Student: A loop proline stands out at this site on the antibiotic biosynthesis monooxygenase from Parafrankia sp. EUN1f, and our nanobody closes around it.

The target sequence is: MSSVIIVHYKVKPGFEEHVAHSLARMVEPTRAEPGNLAYNVCRSPQDPAVFAIYEEYVDAAAVTAHASSDYFEHWLKNETLPYLEERRRHDLVAL

The starting nanobody is: EVQLVESGGGLVQPGGSLRLSCAASDYPLSSYNVGWYRQAPGKGREFVAAIYKSGILAYADSVKGRFTISRDNSKNTVYLQMNSLRAEDTAVYYCAAQDTKYGGKRYWGQGTQVTVSS

Backbone model:
Amino acid sequence: MSSVIIVHYKVKPGFEEHVAHSLARMVEPTRAEPGNLAYNVCRSPQDPAVFAIYEEYVDAAAVTAHASSDYFEHWLKNETLPYLEERRRHDLVAL
Amino acid sequence: EVQLVESGGGLVQPGGSLRLSCAASDYPLSSYNVGWYRQAPGKGREFVAAIYKSGILAYADSVKGRFTISRDNSKNTVYLQMNSLRAEDTAVYYCAAQDTKYGGKRYWGQGTQVTVSS
């Protein structure tokens, strides 16, 4: 069964476009990972500080490999997470 | 640009074994995430197995316990050992290497045919 991750971010005031850029840089390298099945970065049409990401991987090992990548370290850990006011993550399996 | 060459495909009876190789000449595959995919006639290309730069392994459920992916850095080669082969494993098998740097580009080999038939 595939592993699904749904994240919700609320960005600190003034960093909305910084985070939008950083998350956009995650898309192509993530989709090129052997075990990635989907990576969809979304932004609220009502609140520019609100983002969501739908991610799907072949298994939990593929999720771990994604989090260990150089581009994850740079764009997610260093250029996204410090600028979040709130974050919420759901680890799911596809039925 | 990484150039990948698959080899080791062939005709084999059900229950048999094959070992596929994915070799690169220009760049060390140990610096890439390397995956095996397959495509049967009339179907889309599907994930089979991966060995990540980190050493993490991943497998499709349909091949778990039968296929083993491995890497030999001295030969700059990634292998797919396929045991207990079934008719439904018949496909063209492709190797792909994904750059883990910012660009994240994926490079494909030409494919090697595996046919499982009695």

How does the binder hold that proline?

Tutor: Numbering each chain sequentially, without an antibody scheme, it is the target's Pro34. The binder's Asn33, Phe47, Ala50 and Tyr52 surround it, and binder Tyr37 hydrogen-bonds to its backbone. Every structure and binding outcome here is computed, not measured. Mutations are always in the binder, and each variant is compared with the template, the best design so far.

Student: What comes of tyrosine 52 to phenylalanine, lysine 53 to arginine and arginine 106 to glycine?

Tutor: The variant ranks far lower, with no reliable pose. In the template, CDR2's Tyr52 rests on target Pro34 and Ala65 and hydrogen-bonds to the Gly35 backbone. Binder Lys53 pairs with target Asp70, and Arg106 in CDR3 lies against target Ala32. Losing the tyrosine hydroxyl or the long Arg106 side chain could each matter.

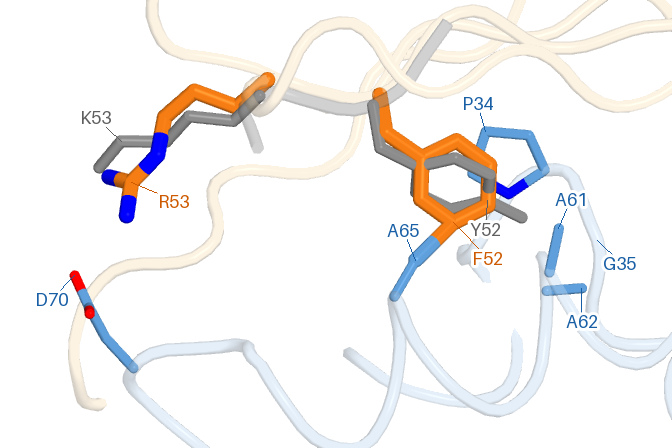
Tyrosine 52 to phenylalanine and lysine 53 to arginine near target Pro34, Gly35 and Asp70, with old side chains gray, new ones orange and target residues blue. The close-ups each come from a single predicted structure, whose polar contacts are dashed; the description keeps to bonds found in a majority of the models.

Student: And serine 31 to threonine with glycine 104 to tryptophan?

Tutor: This pair comes out ahead in the prediction and becomes the template. Position 31, in CDR1, has no steady contact either way. In CDR3, Gly104 only grazes the target, whereas tryptophan covers target Pro29 and Tyr71, and burying those rings probably helps. Binder Arg106 gains a backbone hydrogen bond to target Glu33, while the Lys53 salt bridge and a bond from binder Gln98 to target Tyr71 disappear.

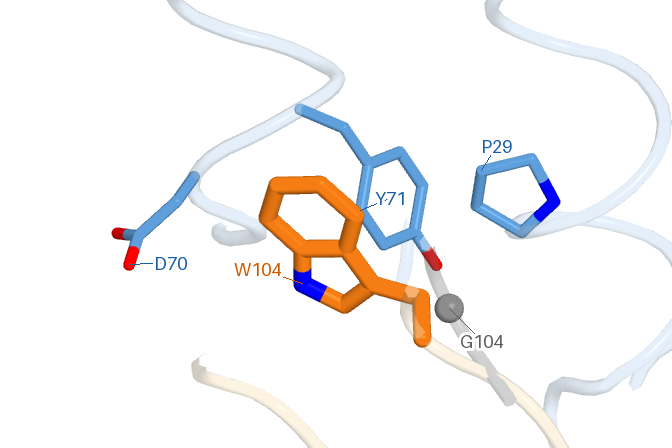
Glycine 104 to tryptophan, with target Pro29, Asp70 and Tyr71.

Student: What about lysine 105 to tyrosine and arginine 106 to valine?

Tutor: They are expected to reduce affinity sharply. Neither residue at 105 engages the target steadily. Valine still touches target Ala32 but cannot reproduce arginine's hydrogen bonds to the backbone of Arg31, Ala32 and Glu33. That is the likely cost, despite a new salt bridge between binder Lys64 and target Asp59.

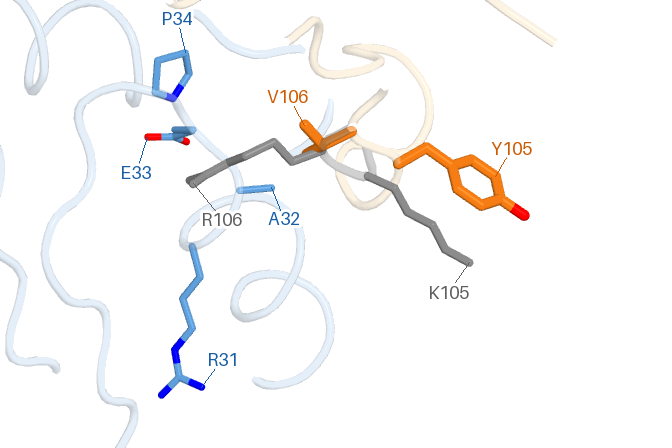
Arginine 106 to valine and lysine 105 to tyrosine, with target Arg31 through Pro34.

Student: In CDR2, how do isoleucine 56 to leucine, alanine 58 to serine and tyrosine 59 to phenylalanine fare?

Tutor: The predicted effect is positive, and all three carry forward. Serine's hydroxyl bonds to target Asp59 and the Ala62 backbone, where alanine hardly made contact, and binder Phe59 bonds to Asp59 through its own backbone. Binder Tyr52 also reaches target Ala62. These gains seem to outweigh the losses: of target Ala61, Thr64 and Ala65, leucine retains only Thr64, and binder Arg106 releases target Ala32 and Glu33 as hydrogen-bond partners.

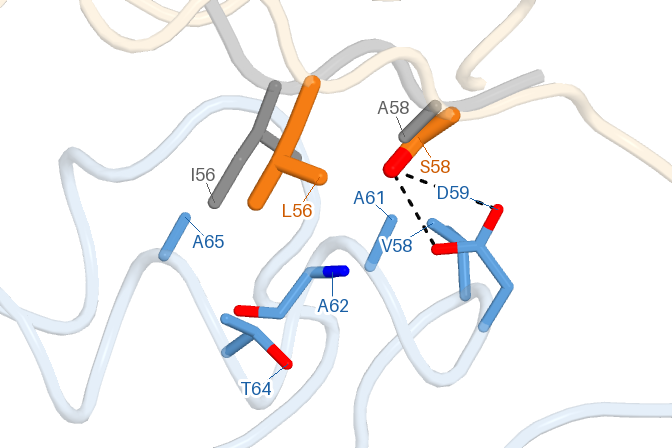
Isoleucine 56 to leucine and alanine 58 to serine, with target Asp59, Ala62 and Thr64.

Student: Then leucine 56 to isoleucine, glycine 103 to aspartate and tryptophan 104 to leucine?

Tutor: That variant ranks higher and is the new template. Isoleucine regains target Ala61 and Ala65 alongside Thr64, suggesting that its shape suits this helix, though binder Tyr52 leaves target Ala62. Leu104 covers target Pro29 and Tyr71 as tryptophan did, so an aromatic ring appears unnecessary. Position 103 still makes no lasting contact.

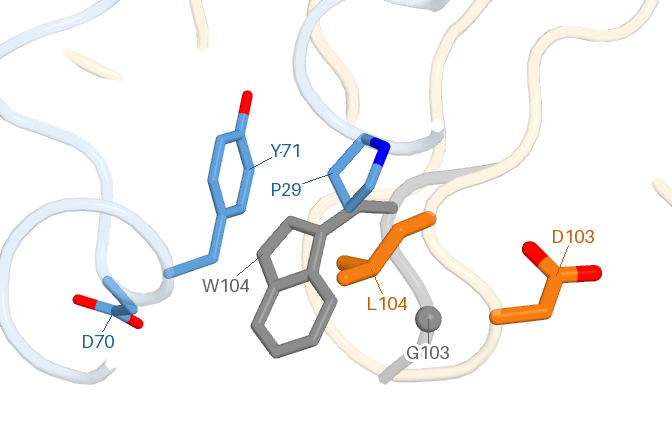
Tryptophan 104 to leucine and glycine 103 to aspartate, with target Pro29, Asp70 and Tyr71.

Student: Suppose we take glycine 35 to asparagine, tyrosine 52 to histidine and lysine 105 to arginine.

Tutor: It is predicted to bind much worse, and its placement is uncertain. Histidine is shorter than tyrosine and may not reach the target's Gly35 backbone. The binder's own Gly35 sits close to target Pro34, where an added side chain could crowd it. Binder Lys105 only brushes target Ala32.

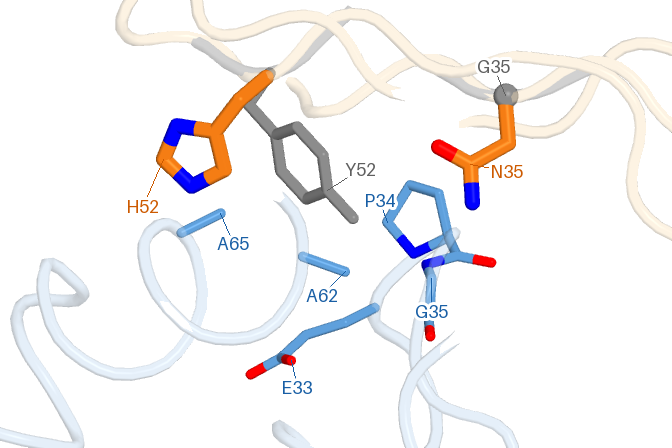
Tyrosine 52 to histidine and glycine 35 to asparagine, overlaid on the template's pose near target Pro34 and Gly35.

Student: How about glutamine 98 to proline with lysine 105 to serine?

Tutor: It falls far behind in the prediction. CDR3's Gln98 hydrogen-bonds to the target's Pro29 backbone and lies along Ala32 and Glu33. Proline has no donor and keeps none of this, and Ser105 holds nothing. Binder Leu104 slips from target Pro29 to Glu28, hinting that the loop shifts. The Lys64 salt bridge to target Asp59 appears again without rescuing the variant.

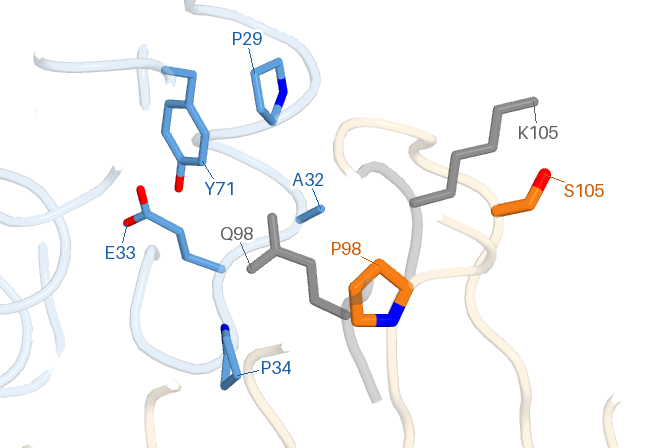
Glutamine 98 to proline and lysine 105 to serine, with target Pro29, Ala32 and Glu33.

Student: What follows from tyrosine 52 to aspartate, serine 58 to threonine and leucine 104 to isoleucine?

Tutor: The predicted effect is strongly negative, and no dependable pose emerges. Aspartate puts a short, charged group where a ring covered target Pro34 and Ala65. The other mutations add branching near the backbone, which might disturb the contacts with target Asp59, Pro29 and Tyr71.

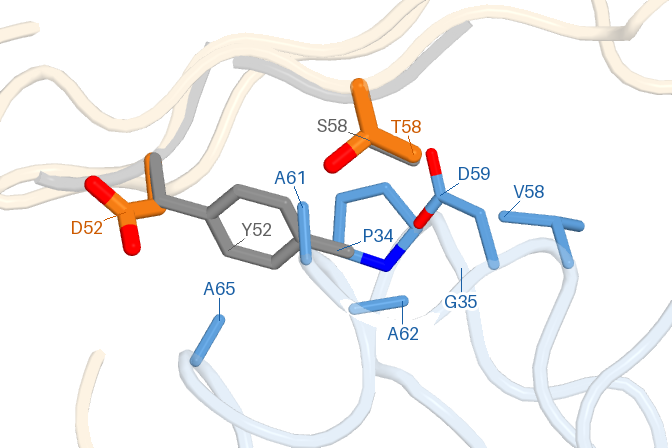
Tyrosine 52 to aspartate and serine 58 to threonine, overlaid on the template's pose near target Pro34 and Asp59.

Student: And valine 34 to glycine, serine 58 to aspartate and glutamine 98 to methionine?

Tutor: This set ranks much lower, without a settled pose. Binder Asp58 would face target Asp59, like charge against like, and methionine lacks the amide that bonds to target Pro29. Binder Val34 scarcely meets the target, so glycine there might act by loosening the nanobody's fold.

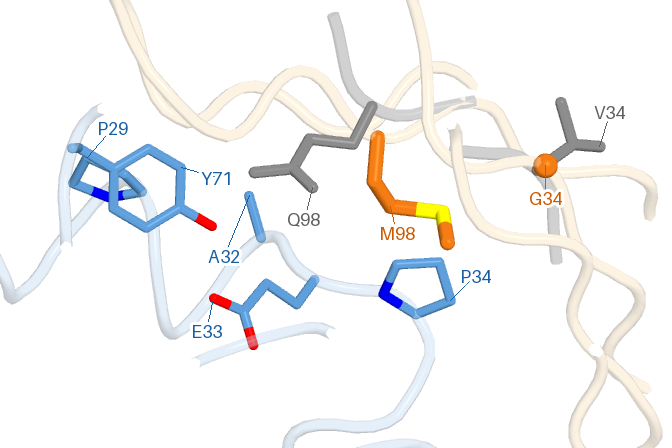
Glutamine 98 to methionine and valine 34 to glycine, overlaid on the template's pose near target Pro29 and Pro34.

Student: What of isoleucine 56 to valine and serine 58 to alanine?

Tutor: They are expected to reduce affinity. Valine, one carbon shorter, keeps target Ala61 but loses Thr64 and Ala65. Alanine lacks the hydroxyl that bonds to target Asp59. Either loss could account for the result.

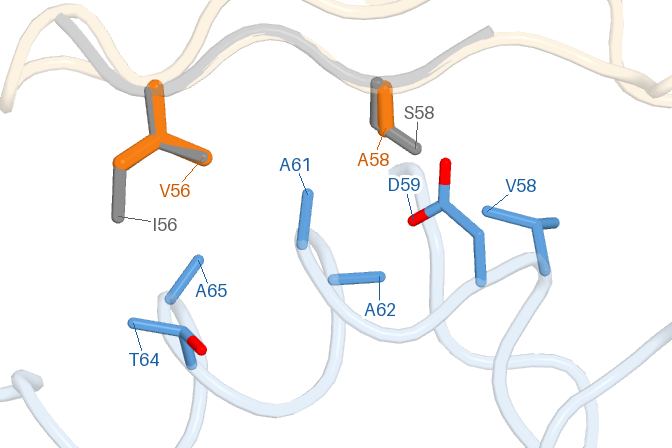
Isoleucine 56 to valine and serine 58 to alanine, with target Asp59, Ala61, Thr64 and Ala65.

Student: Consider tyrosine 52 to glycine, isoleucine 56 to glutamine and arginine 106 to aspartate.

Tutor: The variant comes out far behind, and the prediction cannot place it reliably. Glycine removes the ring over target Pro34, and glutamine brings a polar group to a largely nonpolar helix face. Aspartate cannot donate arginine's hydrogen bond to the target's Arg31 backbone.

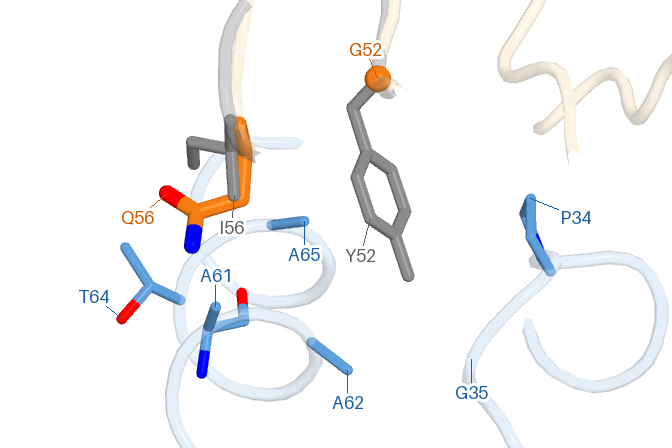
Isoleucine 56 to glutamine and tyrosine 52 to glycine, overlaid on the template's pose near target Pro34, Thr64 and Ala65.

Student: What happens with valine 34 to tyrosine, tyrosine 52 to leucine and leucine 104 to isoleucine?

Tutor: Binding is predicted to be far worse, with no trustworthy pose. Leucine is hydrophobic but offers neither a flat face for target Pro34 nor a hydroxyl for target Gly35. A bulky tyrosine at binder position 34 may also strain the fold, and the effect of Ile104 cannot be separated.

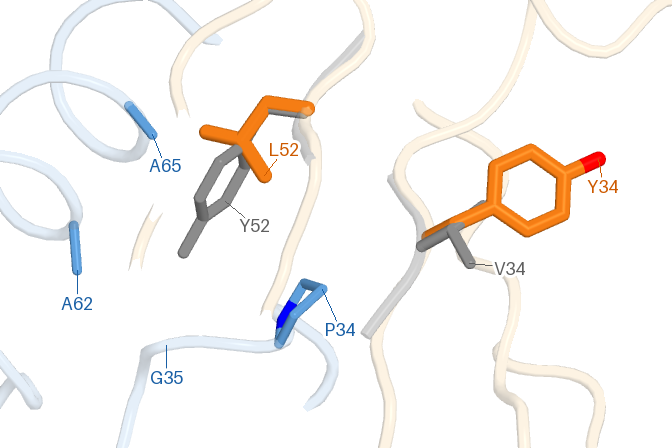
Tyrosine 52 to leucine and valine 34 to tyrosine, with target Pro34, Gly35 and Ala65.

Student: And valine 34 to isoleucine, serine 58 to threonine and lysine 105 to glycine?

Tutor: That combination ranks far lower. Binder Ile34 stays as peripheral as valine. Thr58 presses against target Asp59, Ala61 and Ala62 but loses serine's hydrogen bond, so having a hydroxyl is apparently not enough. Gly105 gives up a faint touch on target Ala32, and binder Leu104 leaves target Pro29, perhaps because CDR3 becomes more flexible.

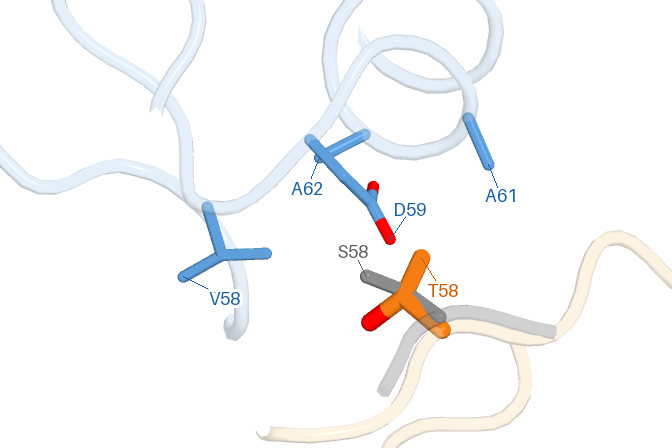
Serine 58 to threonine, with target Val58, Asp59, Ala61 and Ala62.

Student: What about tyrosine 52 to aspartate and leucine 104 to isoleucine on their own?

Tutor: The predicted effect is heavily negative, and the pose is unresolved. Binder Ser58 is intact here, so the earlier drop with this pair did not require Thr58. I suspect the charge beside target Pro34, although Ile104 may also fit target Pro29 and Tyr71 poorly.

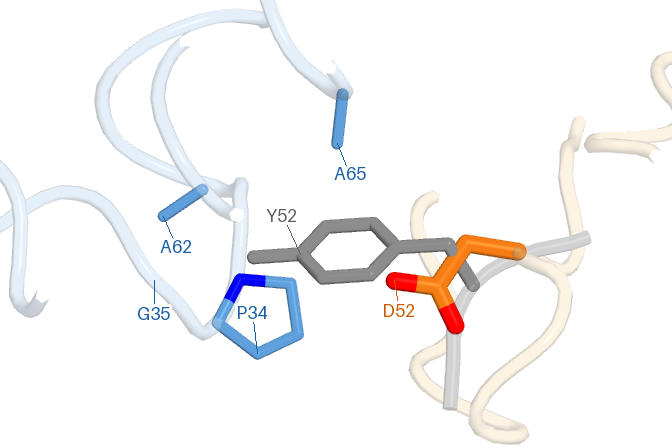
Tyrosine 52 to aspartate, with target Pro34, Gly35, Ala62 and Ala65.

Student: How do alanine 50 to tyrosine, serine 58 to leucine and glutamine 98 to leucine do?

Tutor: They are expected to reduce affinity greatly, and no convincing pose forms. Binder Ala50 already touches target Pro34, probably leaving little room for a ring. The leucines cannot supply the side-chain hydrogen bonds to target Asp59 and Pro29.

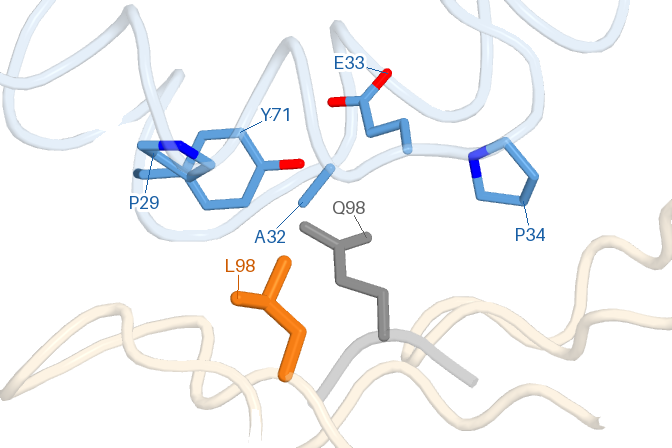
Glutamine 98 to leucine, with target Pro29, Ala32 and Glu33.

Student: And tyrosine 52 to methionine with leucine 57 to methionine?

Tutor: The pair lands far behind in the prediction, with no clear pose. Binder Leu57 only skims target Ala61, so suspicion falls on position 52, where a flexible chain replaces the rigid ring on target Pro34 and cannot make the same bond to target Gly35.

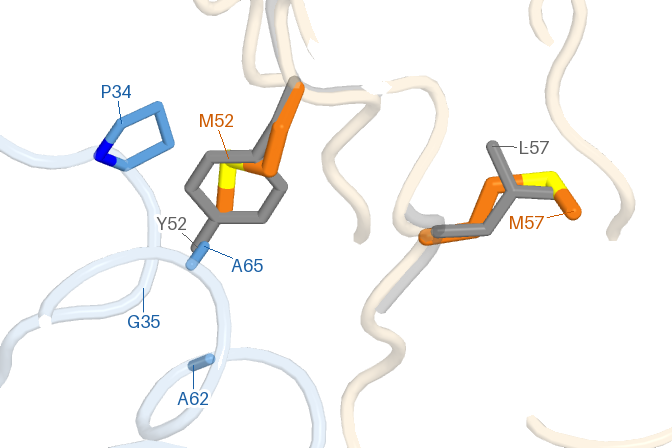
Tyrosine 52 to methionine and leucine 57 to methionine, with target Pro34, Gly35 and Ala65.

Student: What comes of alanine 50 to methionine, serine 58 to lysine and glutamine 98 to phenylalanine?

Tutor: It ranks much lower and lacks a credible pose. Lysine could in principle pair with target Asp59, but may be too long for serine's place. Methionine may crowd target Pro34, and phenylalanine forfeits the bond to target Pro29.

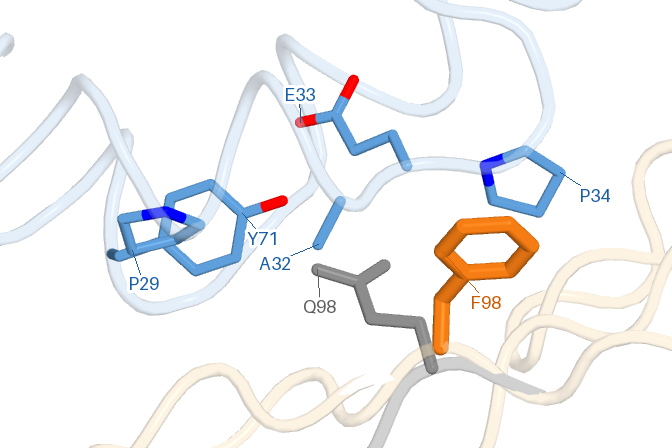
Glutamine 98 to phenylalanine, overlaid on the template's pose near target Pro29, Ala32 and Glu33.

Student: And tyrosine 52 to phenylalanine, isoleucine 56 to glutamine and phenylalanine 59 to tyrosine?

Tutor: This variant is predicted to bind far worse. Phe52 contacts target Pro34, Ala61, Ala62 and Ala65 but loses the Gly35 hydrogen bond. Gln56 keeps only target Thr64, and binder Tyr59 loses the backbone bond to target Asp59. New packing by binder Tyr102 on target Tyr71 and His74 seems unable to compensate.

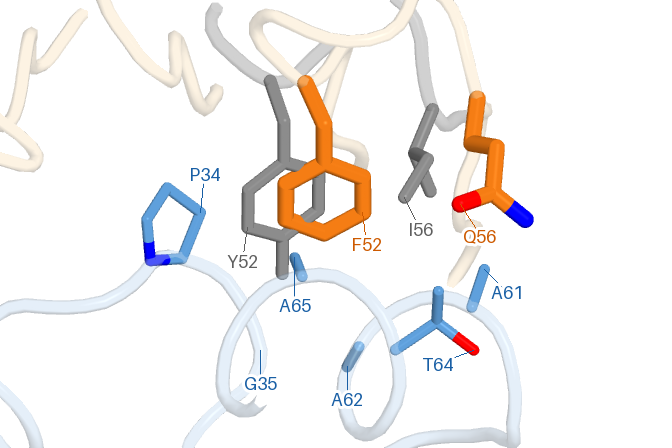
Tyrosine 52 to phenylalanine and isoleucine 56 to glutamine, with target Pro34, Gly35, Thr64 and Ala65.

Student: What about tyrosine 52 to aspartate, serine 58 to arginine and glutamine 98 to leucine?

Tutor: The predicted effect is severely negative, and the pose is in doubt. The template's side chains bonding to target Gly35, Asp59 and Pro29 are all replaced at once, so the cause cannot be assigned to one.

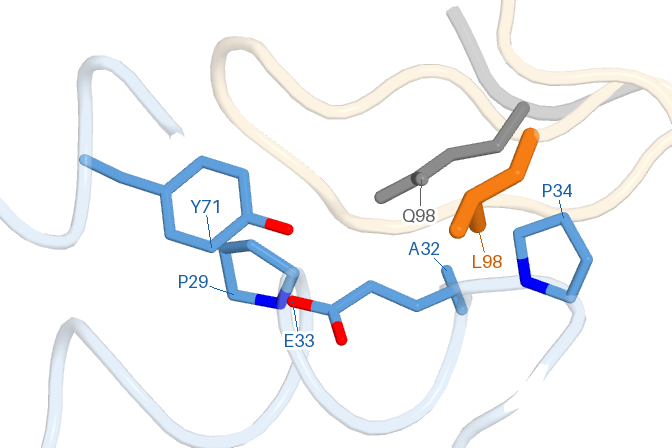
Glutamine 98 to leucine, overlaid on the template's pose near target Pro29, Ala32 and Glu33.

Student: Which design ranks highest overall?

Tutor: The template carrying Thr31, Ser58, Phe59, Asp103 and Leu104, with Ile56 restored. It ranks far above the start, and its interface is predicted with confidence.

Its sequence is: EVQLVESGGGLVQPGGSLRLSCAASDYPLSTYNVGWYRQAPGKGREFVAAIYKSGILSFADSVKGRFTISRDNSKNTVYLQMNSLRAEDTAVYYCAAQDTKYDLKRYWGQGTQVTVSS

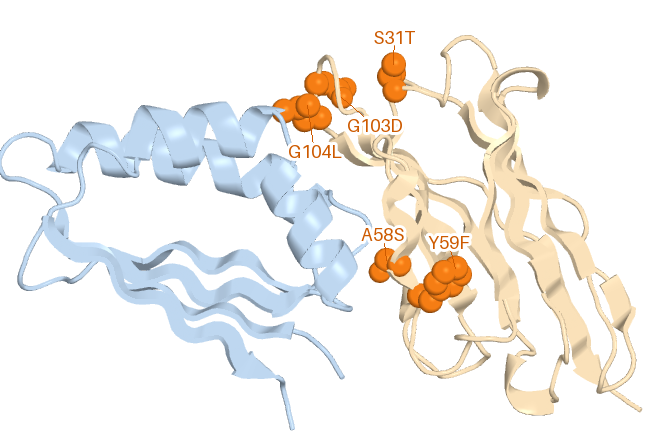
The final complex, with the target pale blue, the binder pale orange and side chains that differ from the start as orange spheres.

Student: So what does this target want from a binder?

Tutor: The predictions favor a snug enclosure for target Pro34, built from binder Asn33, Tyr37, Phe47, a small Ala50 and Tyr52, which offers both a ring and a hydroxyl. In CDR2, they favor isoleucine at 56 against the target helix, and a small serine at 58 beside Phe59, both bonding to target Asp59. In CDR3, they favor the donors Gln98 and Arg106 for the target's backbone, and a hydrophobic residue such as leucine at 104 over target Pro29 and Tyr71.

Since mutations always come in groups, individual roles remain inferences. Still, the predictions argue against replacing Tyr52 or Gln98, adding bulk at 50, putting bulk or charge at 58, making 56 shorter or polar, and giving up arginine at 106.